The target is a glyoxalase/bleomycin resistance/extradiol dioxygenase family protein from Desulfobacterales.

Target sequence: MKINSLYPVIGTKNIESSRAFYAEHFDMETTFDSDWYASMKTKGDSGFELAFLDYTHPSVPVAFQVEGKGVLINIEVADVDQVYDRLGNKGVEMVLDIRSEEWGQRHFIIQDPNGILVDVIQNIEASGEYAAQYQ

Starting nanobody, numbered sequentially along the chain: QVQLVEYGGGSVQAGGYLRLSCVASGSSSPLFYMGWYRQAPGKERELVASIINSWLTDYADSVKGRFTISRDNAKNTVYLQMNSLKPEDTAVYYCAAQASSLTPERYWGQGTQVTVSS

Predicted complex (target, then binder):
Amino acid sequence: MKINSLYPVIGTKNIESSRAFYAEHFDMETTFDSDWYASMKTKGDSGFELAFLDYTHPSVPVAFQVEGKGVLINIEVADVDQVYDRLGNKGVEMVLDIRSEEWGQRHFIIQDPNGILVDVIQNIEASGEYAAQYQ
Amino acid sequence: QVQLVEYGGGSVQAGGYLRLSCVASGSSSPLFYMGWYRQAPGKERELVASIINSWLTDYADSVKGRFTISRDNAKNTVYLQMNSLKPEDTAVYYCAAQASSLTPERYWGQGTQVTVSS
């Protein structure tokens, strides 16, 4: 089997604010935009995708007309401190303030307009007993 | 890269029906977005109906209940079934497509005239 594409479509009432959040704060490119559906990708060759859907739109099967919840968005970056400073200067509130974890991540956590947690991560060398577990 | 050709335009009396089709070529996979737009003389081009991922359909308020968009992925074709036609539906109808969710480029057909006489 060859998978040609894989991306979440998150049910939300906040299409434009969701699109604007990821465009502004993570430099994501909008590839489709409407009042009930938006599609986005990361810039460059990676092209990771994220989409938003008005879950109450009549084309959505009734049993599935629910908010997208129970997910976190992980965004791995080369320089998490640079991202942290940029977002802080724009007034983005931190759910978890930036810190280095012994298991090998330096990260902070924010919320998007839907209350979905966005964990912004730089992979770093593990420390303590975790260093022994990771090879 | 994607080429779109519309078919099925013509003249019809008010209350009649027409079926438009738009055949896409130059893509080996189903198109992410396909839509029908229309433009009457002296007016802006407006969305009539659209379909995302073969099943997420949307309609302009002025055509809800009268028009139906559908597609046949095996033929790379999108249809617009137009029922209960009104003189206000008179326009050039254009097919549009976006090939994938990764690229925002939109392709357009040449248009087909629909004329509804009272």

All structures and outcomes here are a model's predictions, plausible but untested by experiment.

The first trial, Phe32Leu/Leu56Val/Ser101Tyr, alters all three binding loops. The binder's Phe32 (CDR1) rests against target Phe32 and Tyr37, and its Leu56 (CDR2) against target Trp36, Tyr37 and Leu53. Ser101 (CDR3) makes a backbone hydrogen bond to target Thr31 and also bonds to Glu49. By the model, binding becomes far less likely, and no reliable pose emerges. Lost packing or crowding by tyrosine could each be responsible.

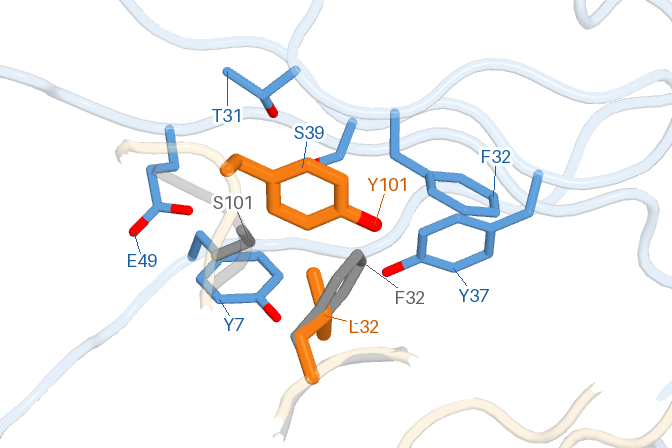
Ser101Tyr and Phe32Leu overlaid on the earlier pose, with old side chains gray, new ones orange, and target residues including Thr31, Phe32, Tyr37 and Glu49 blue. Dashes in these pictures mark polar contacts in a single prediction; the description keeps to bonds found in a majority of the models.

Next, Asp58His replaces a CDR2 aspartate that touches and hydrogen-bonds to both Trp36 and His57 of the target. The modelled interface improves, making this the working design. Histidine touches both residues but bonds only to His57, and binder Trp55 loses contact with target Pro61. A ring may suit these aromatic neighbours better than a carboxylate.

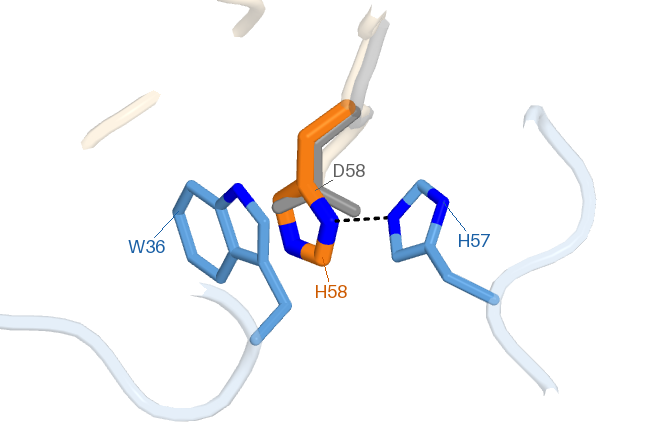
Asp58His beside target Trp36 and His57.

In Asn53Trp/Pro104Ser, the outgoing CDR2 asparagine only grazes target Tyr7 and Tyr37, while the CDR3 proline leans on target Thr31. The model finds this variant more likely to bind, and both changes are kept. Trp53 hydrogen-bonds to target Tyr7 and packs against Val9 and Tyr37, while Ser104 still meets Thr31. The large indole plausibly fills unused space, though the trial doesn't separate the two changes.

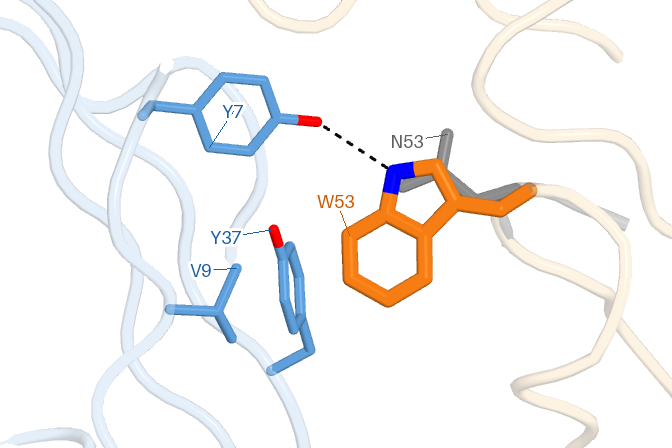
Asn53Trp with target Tyr7, Val9 and Tyr37.

Tyr33Arg changes a CDR1 residue lying against the target's Phe32. The modelled interface deteriorates sharply, leaving no dependable pose. A flexible, charged side chain is probably a poor substitute for a ring on this nonpolar surface.

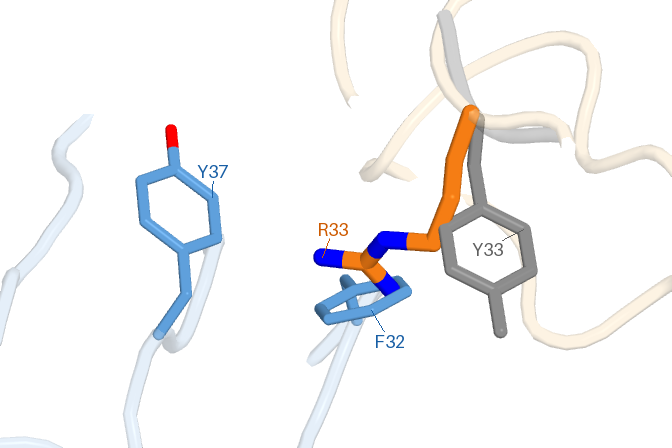
Tyr33Arg overlaid on the earlier pose near target Phe32 and Tyr37.

Ser50Leu/Trp53Met/Ser101Trp combines a CDR2 serine that skims target Trp36, the tryptophan contacting target Tyr7, Val9 and Tyr37, and the serine bonded to target Thr31 and Glu49. Binding is predicted to be much less likely. The model cannot place the nanobody with confidence, so the cause is uncertain: two small residues grow bulky, and methionine cannot donate the indole's hydrogen bond.

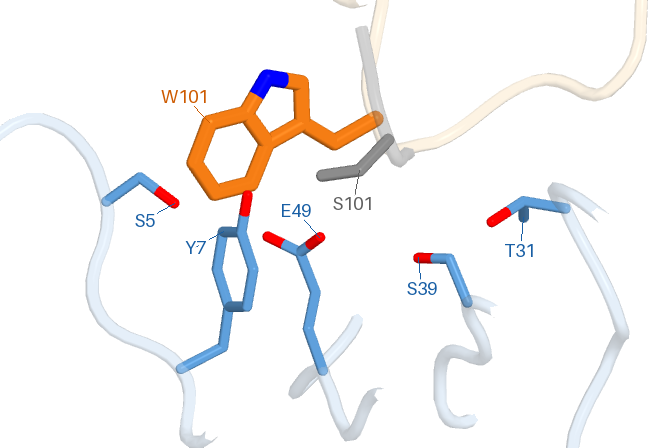
Ser101Trp overlaid on the earlier pose among target Tyr7, Thr31, Ser39 and Glu49.

Trp53Asn/Ser54Gly/His58Asp restores two starting residues and alters a serine with no steady target contact. Going in, Trp53 meets target Tyr7, Val9 and Tyr37, and His58 meets target Trp36 and His57. The modelled interface deteriorates, so the working design stays. Asn53 hardly reaches the target, although Asp58 regains its bond to Trp36. Nearby contacts shift too, with framework Leu47 leaving target Trp36 and binder Trp55 leaving target Ser59. The result fits the earlier gains at 53 and 58, but glycine's flexibility may contribute.

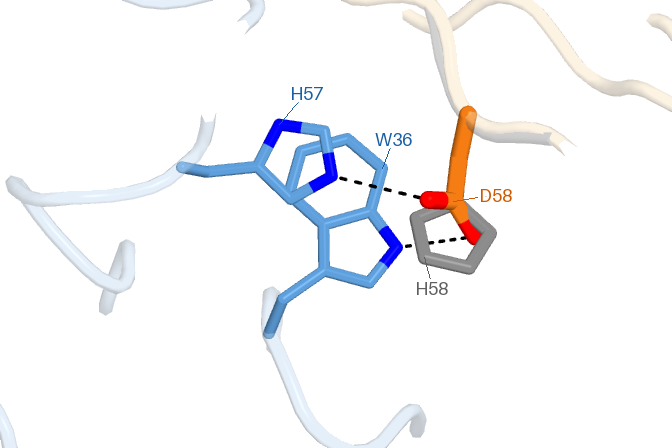
His58Asp beside target Trp36 and His57.

Trp55Val/His58Trp alters two CDR2 rings, the first lying on target Ser59 and Val60, the second on target Trp36 and His57. The model rates this pair far less likely to bind and offers no trustworthy pose. Valine may cover too little surface, or tryptophan may be too large for the histidine's place.

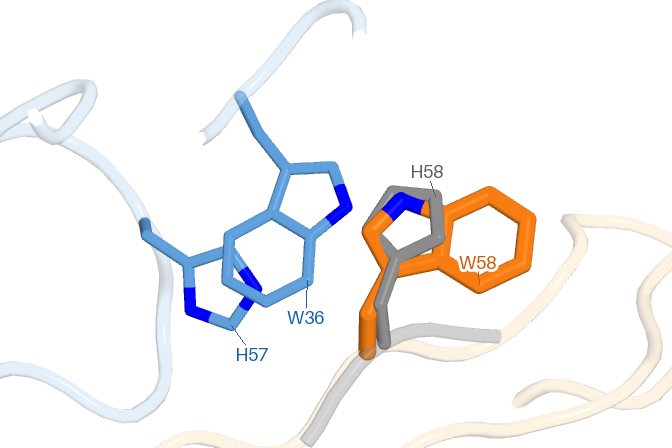
His58Trp with target Trp36 and His57.

With Tyr33Trp/Ser101Met, larger residues replace the tyrosine on target Phe32 and the serine bonded to target Thr31 and Glu49. The predicted interface deteriorates badly, and the binder's placement becomes uncertain. Either change could cause crowding, and methionine has no hydroxyl to offer the glutamate.

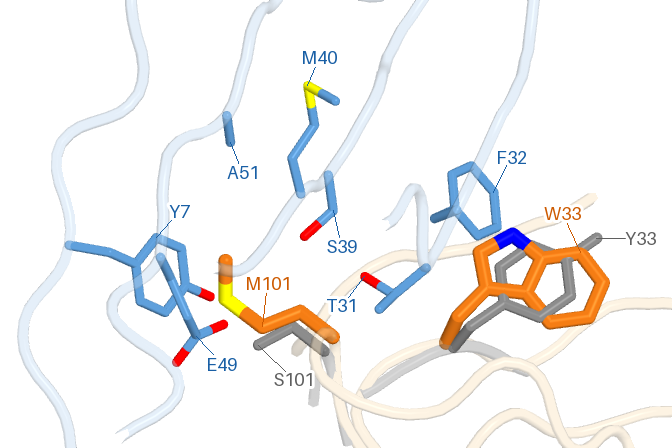
Ser101Met and Tyr33Trp overlaid on the earlier pose near target Tyr7, Thr31, Phe32 and Glu49.

The next trial is Ser29Asp/Tyr33Phe/Thr57Arg. Ser29 in CDR1 has no stable target contact, Tyr33 sits on target Phe32, and Thr57 in CDR2 brushes target His57 and Ser59. The modelled interface improves, and all three changes enter the working design. Asp29 still has no steady partner, Phe33 keeps the ring contact, and Arg57 gains a backbone hydrogen bond to target Ser59. The tyrosine's hydroxyl seems dispensable, and the new bond may help, but no single change can claim the gain.

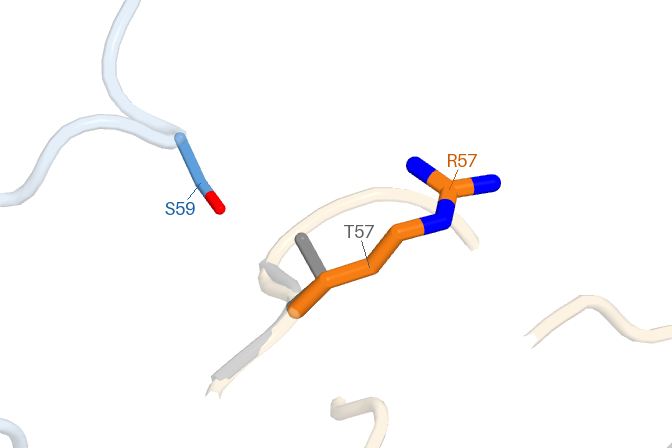
Thr57Arg beside target Ser59.

Leu102Asp puts a charge on a CDR3 position nestled against target Lys41 and Glu49. The predicted likelihood of binding is about unchanged, and leucine stays. Asp102 makes a backbone hydrogen bond to Lys41, and binder Ser101 picks up contacts with target Tyr7 and Ser39. However, the aspartate lies close to the similarly negative Glu49, so repulsion may cancel those gains.

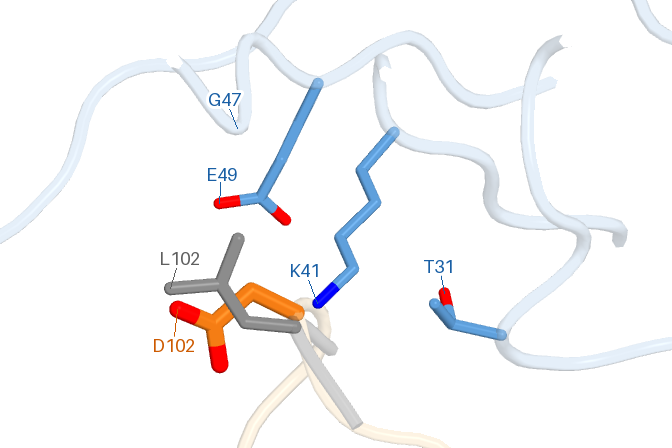
Leu102Asp among target Thr31, Lys41, Gly47 and Glu49.

Phe33Leu/His58Leu swaps the ring on target Phe32 and the ring on target Trp36 and His57 for leucines. By the model, the variant is much less likely to bind, with no convincing pose. Hydrophobicity alone appears insufficient at one or both sites, as leucine offers neither a flat face nor a side-chain hydrogen bond.

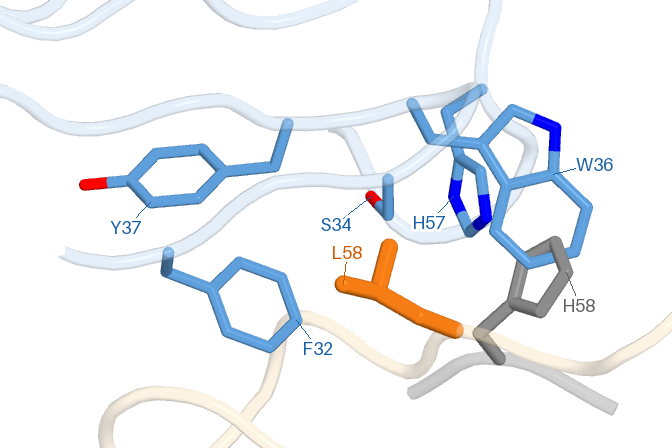
His58Leu with target Phe32, Trp36, Tyr37 and His57.

Ser101Asn/Leu102Pro changes neighbours in CDR3: the serine bonded to target Thr31 and Glu49, and the leucine against target Lys41 and Glu49. The modelled interface deteriorates greatly. Asn101 still bonds to Glu49 but loses Thr31, while Pro102 has a backbone hydrogen bond to Lys41 in place of leucine's packing. A longer side chain at 101 or proline's rigidity may distort the loop's fit.

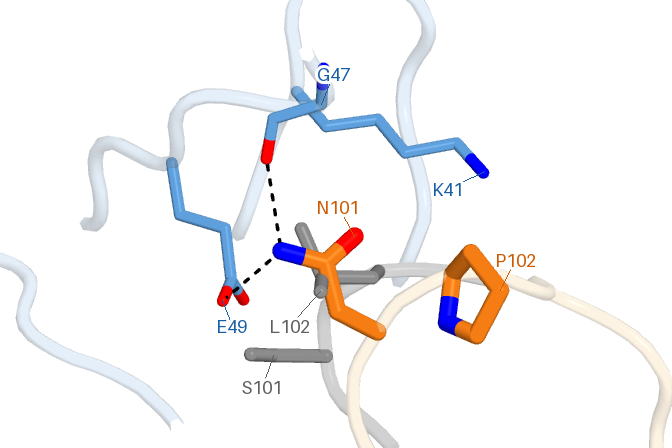
Ser101Asn and Leu102Pro near target Lys41, Gly47 and Glu49, with the earlier binder overlaid on the new pose.

Ser104Tyr enlarges a CDR3 residue that touches target Thr31. The model judges binding less likely, so serine remains. Tyrosine keeps Thr31 and also reaches target Phe32, so the contacts don't explain the decline.

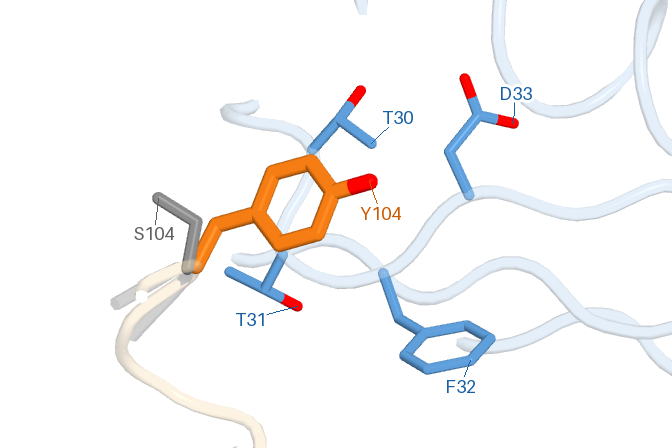
Ser104Tyr beside target Thr30, Thr31, Phe32 and Asp33.

In Phe32Ser/Arg106Lys, the binder's phenylalanine starts against target Phe32 and Tyr37, and its CDR3 arginine only just reaches target Phe32. A large deterioration of the modelled interface follows. Ser32 merely grazes target Tyr7, and Lys106 has no steady contact. Binder Ser101 loses its bonds to target Thr31 and Glu49, although Trp55 regains target Pro61. Losing the ring is the likelier cause, perhaps by shifting how the whole nanobody sits, but neither change is tested alone.

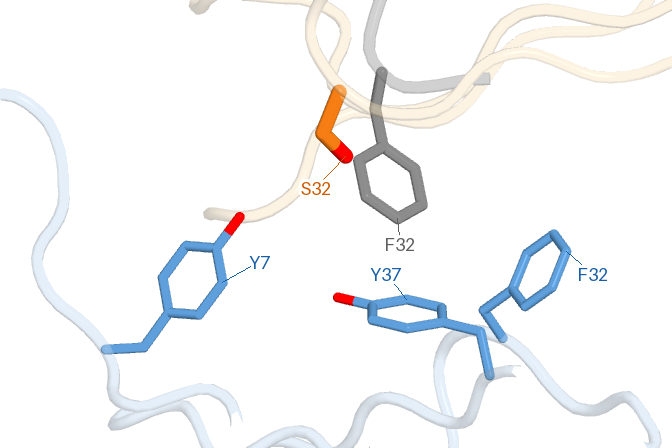
Phe32Ser with target Tyr7, Phe32 and Tyr37.

Ser101Val/Thr103Pro replaces the serine linked to target Thr31 and Glu49, along with a CDR3 threonine in faint contact with Thr31. The predicted chance of binding falls steeply, and the model settles on no clear pose. Valine is fairly small but lacks a hydroxyl, and proline restricts the backbone, so either could disturb the loop's hydrogen bonds.

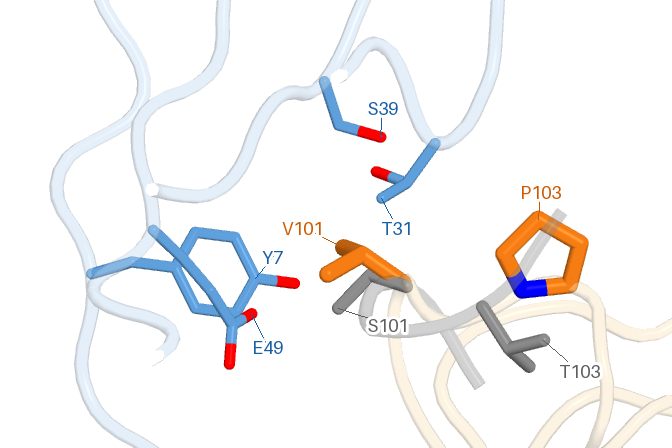
Ser101Val and Thr103Pro among target Tyr7, Thr31, Ser39 and Glu49.

Leu56Val/Thr103Leu shortens the leucine that touches target Trp36, Tyr37, Leu53 and His57, and replaces the threonine skimming target Thr31. This variant is far less likely to bind, by the model. Val56 makes only glancing contact with target Trp36, His57 and Ser59, while Leu103 stays as marginal as threonine. That points to lost reach at 56, without ruling out an effect at 103.

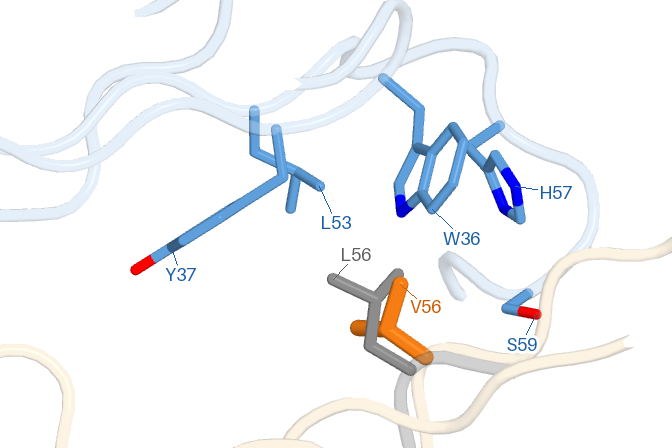
Leu56Val with target Trp36, Tyr37, Leu53, His57 and Ser59.

The best design overall is the working design carrying Ser29Asp/Tyr33Phe/Asn53Trp/Thr57Arg/Asp58His/Pro104Ser. The model is confident of its interface and considers it far more likely to bind than the starting nanobody.

Final sequence: QVQLVEYGGGSVQAGGYLRLSCVASGSSDPLFFMGWYRQAPGKERELVASIIWSWLRHYADSVKGRFTISRDNAKNTVYLQMNSLKPEDTAVYYCAAQASSLTSERYWGQGTQVTVSS

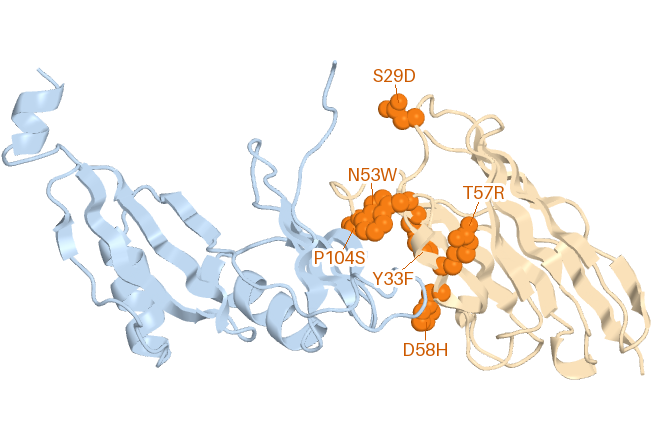
The final complex, with the target pale blue, the binder pale orange and side chains that differ from the start as orange spheres.

For this target, the predictions favor a binder that covers the aromatic patch of target Phe32, Trp36 and Tyr37 with rings and nonpolar side chains of the right length. On the binder, that means phenylalanines at 32 and 33 and leucine at 56, supported by Leu47 and Ile52. Rings that also hydrogen-bond appear to suit the neighbouring sites: Trp53 toward target Tyr7, and His58 toward target His57, the only gain traced to a single change. Binder Trp55 and Arg57 extend the contact to target Ser59.

In CDR3, the predictions favor a small, polar serine at 101, bonded to target Thr31 and Glu49, while binder Gln98 also holds the Thr31 backbone. Every variant replacing Ser101 fares far worse, though each carries other changes. Position 102 accepts leucine or aspartate, and 104 prefers serine to tyrosine.

The model argues against arginine at 33. Less directly, the combined changes warn against removing rings at 32, 33, 53 or 55, putting leucine or tryptophan at 58, shortening Leu56, enlarging Ser101, or placing proline at 102 or 103.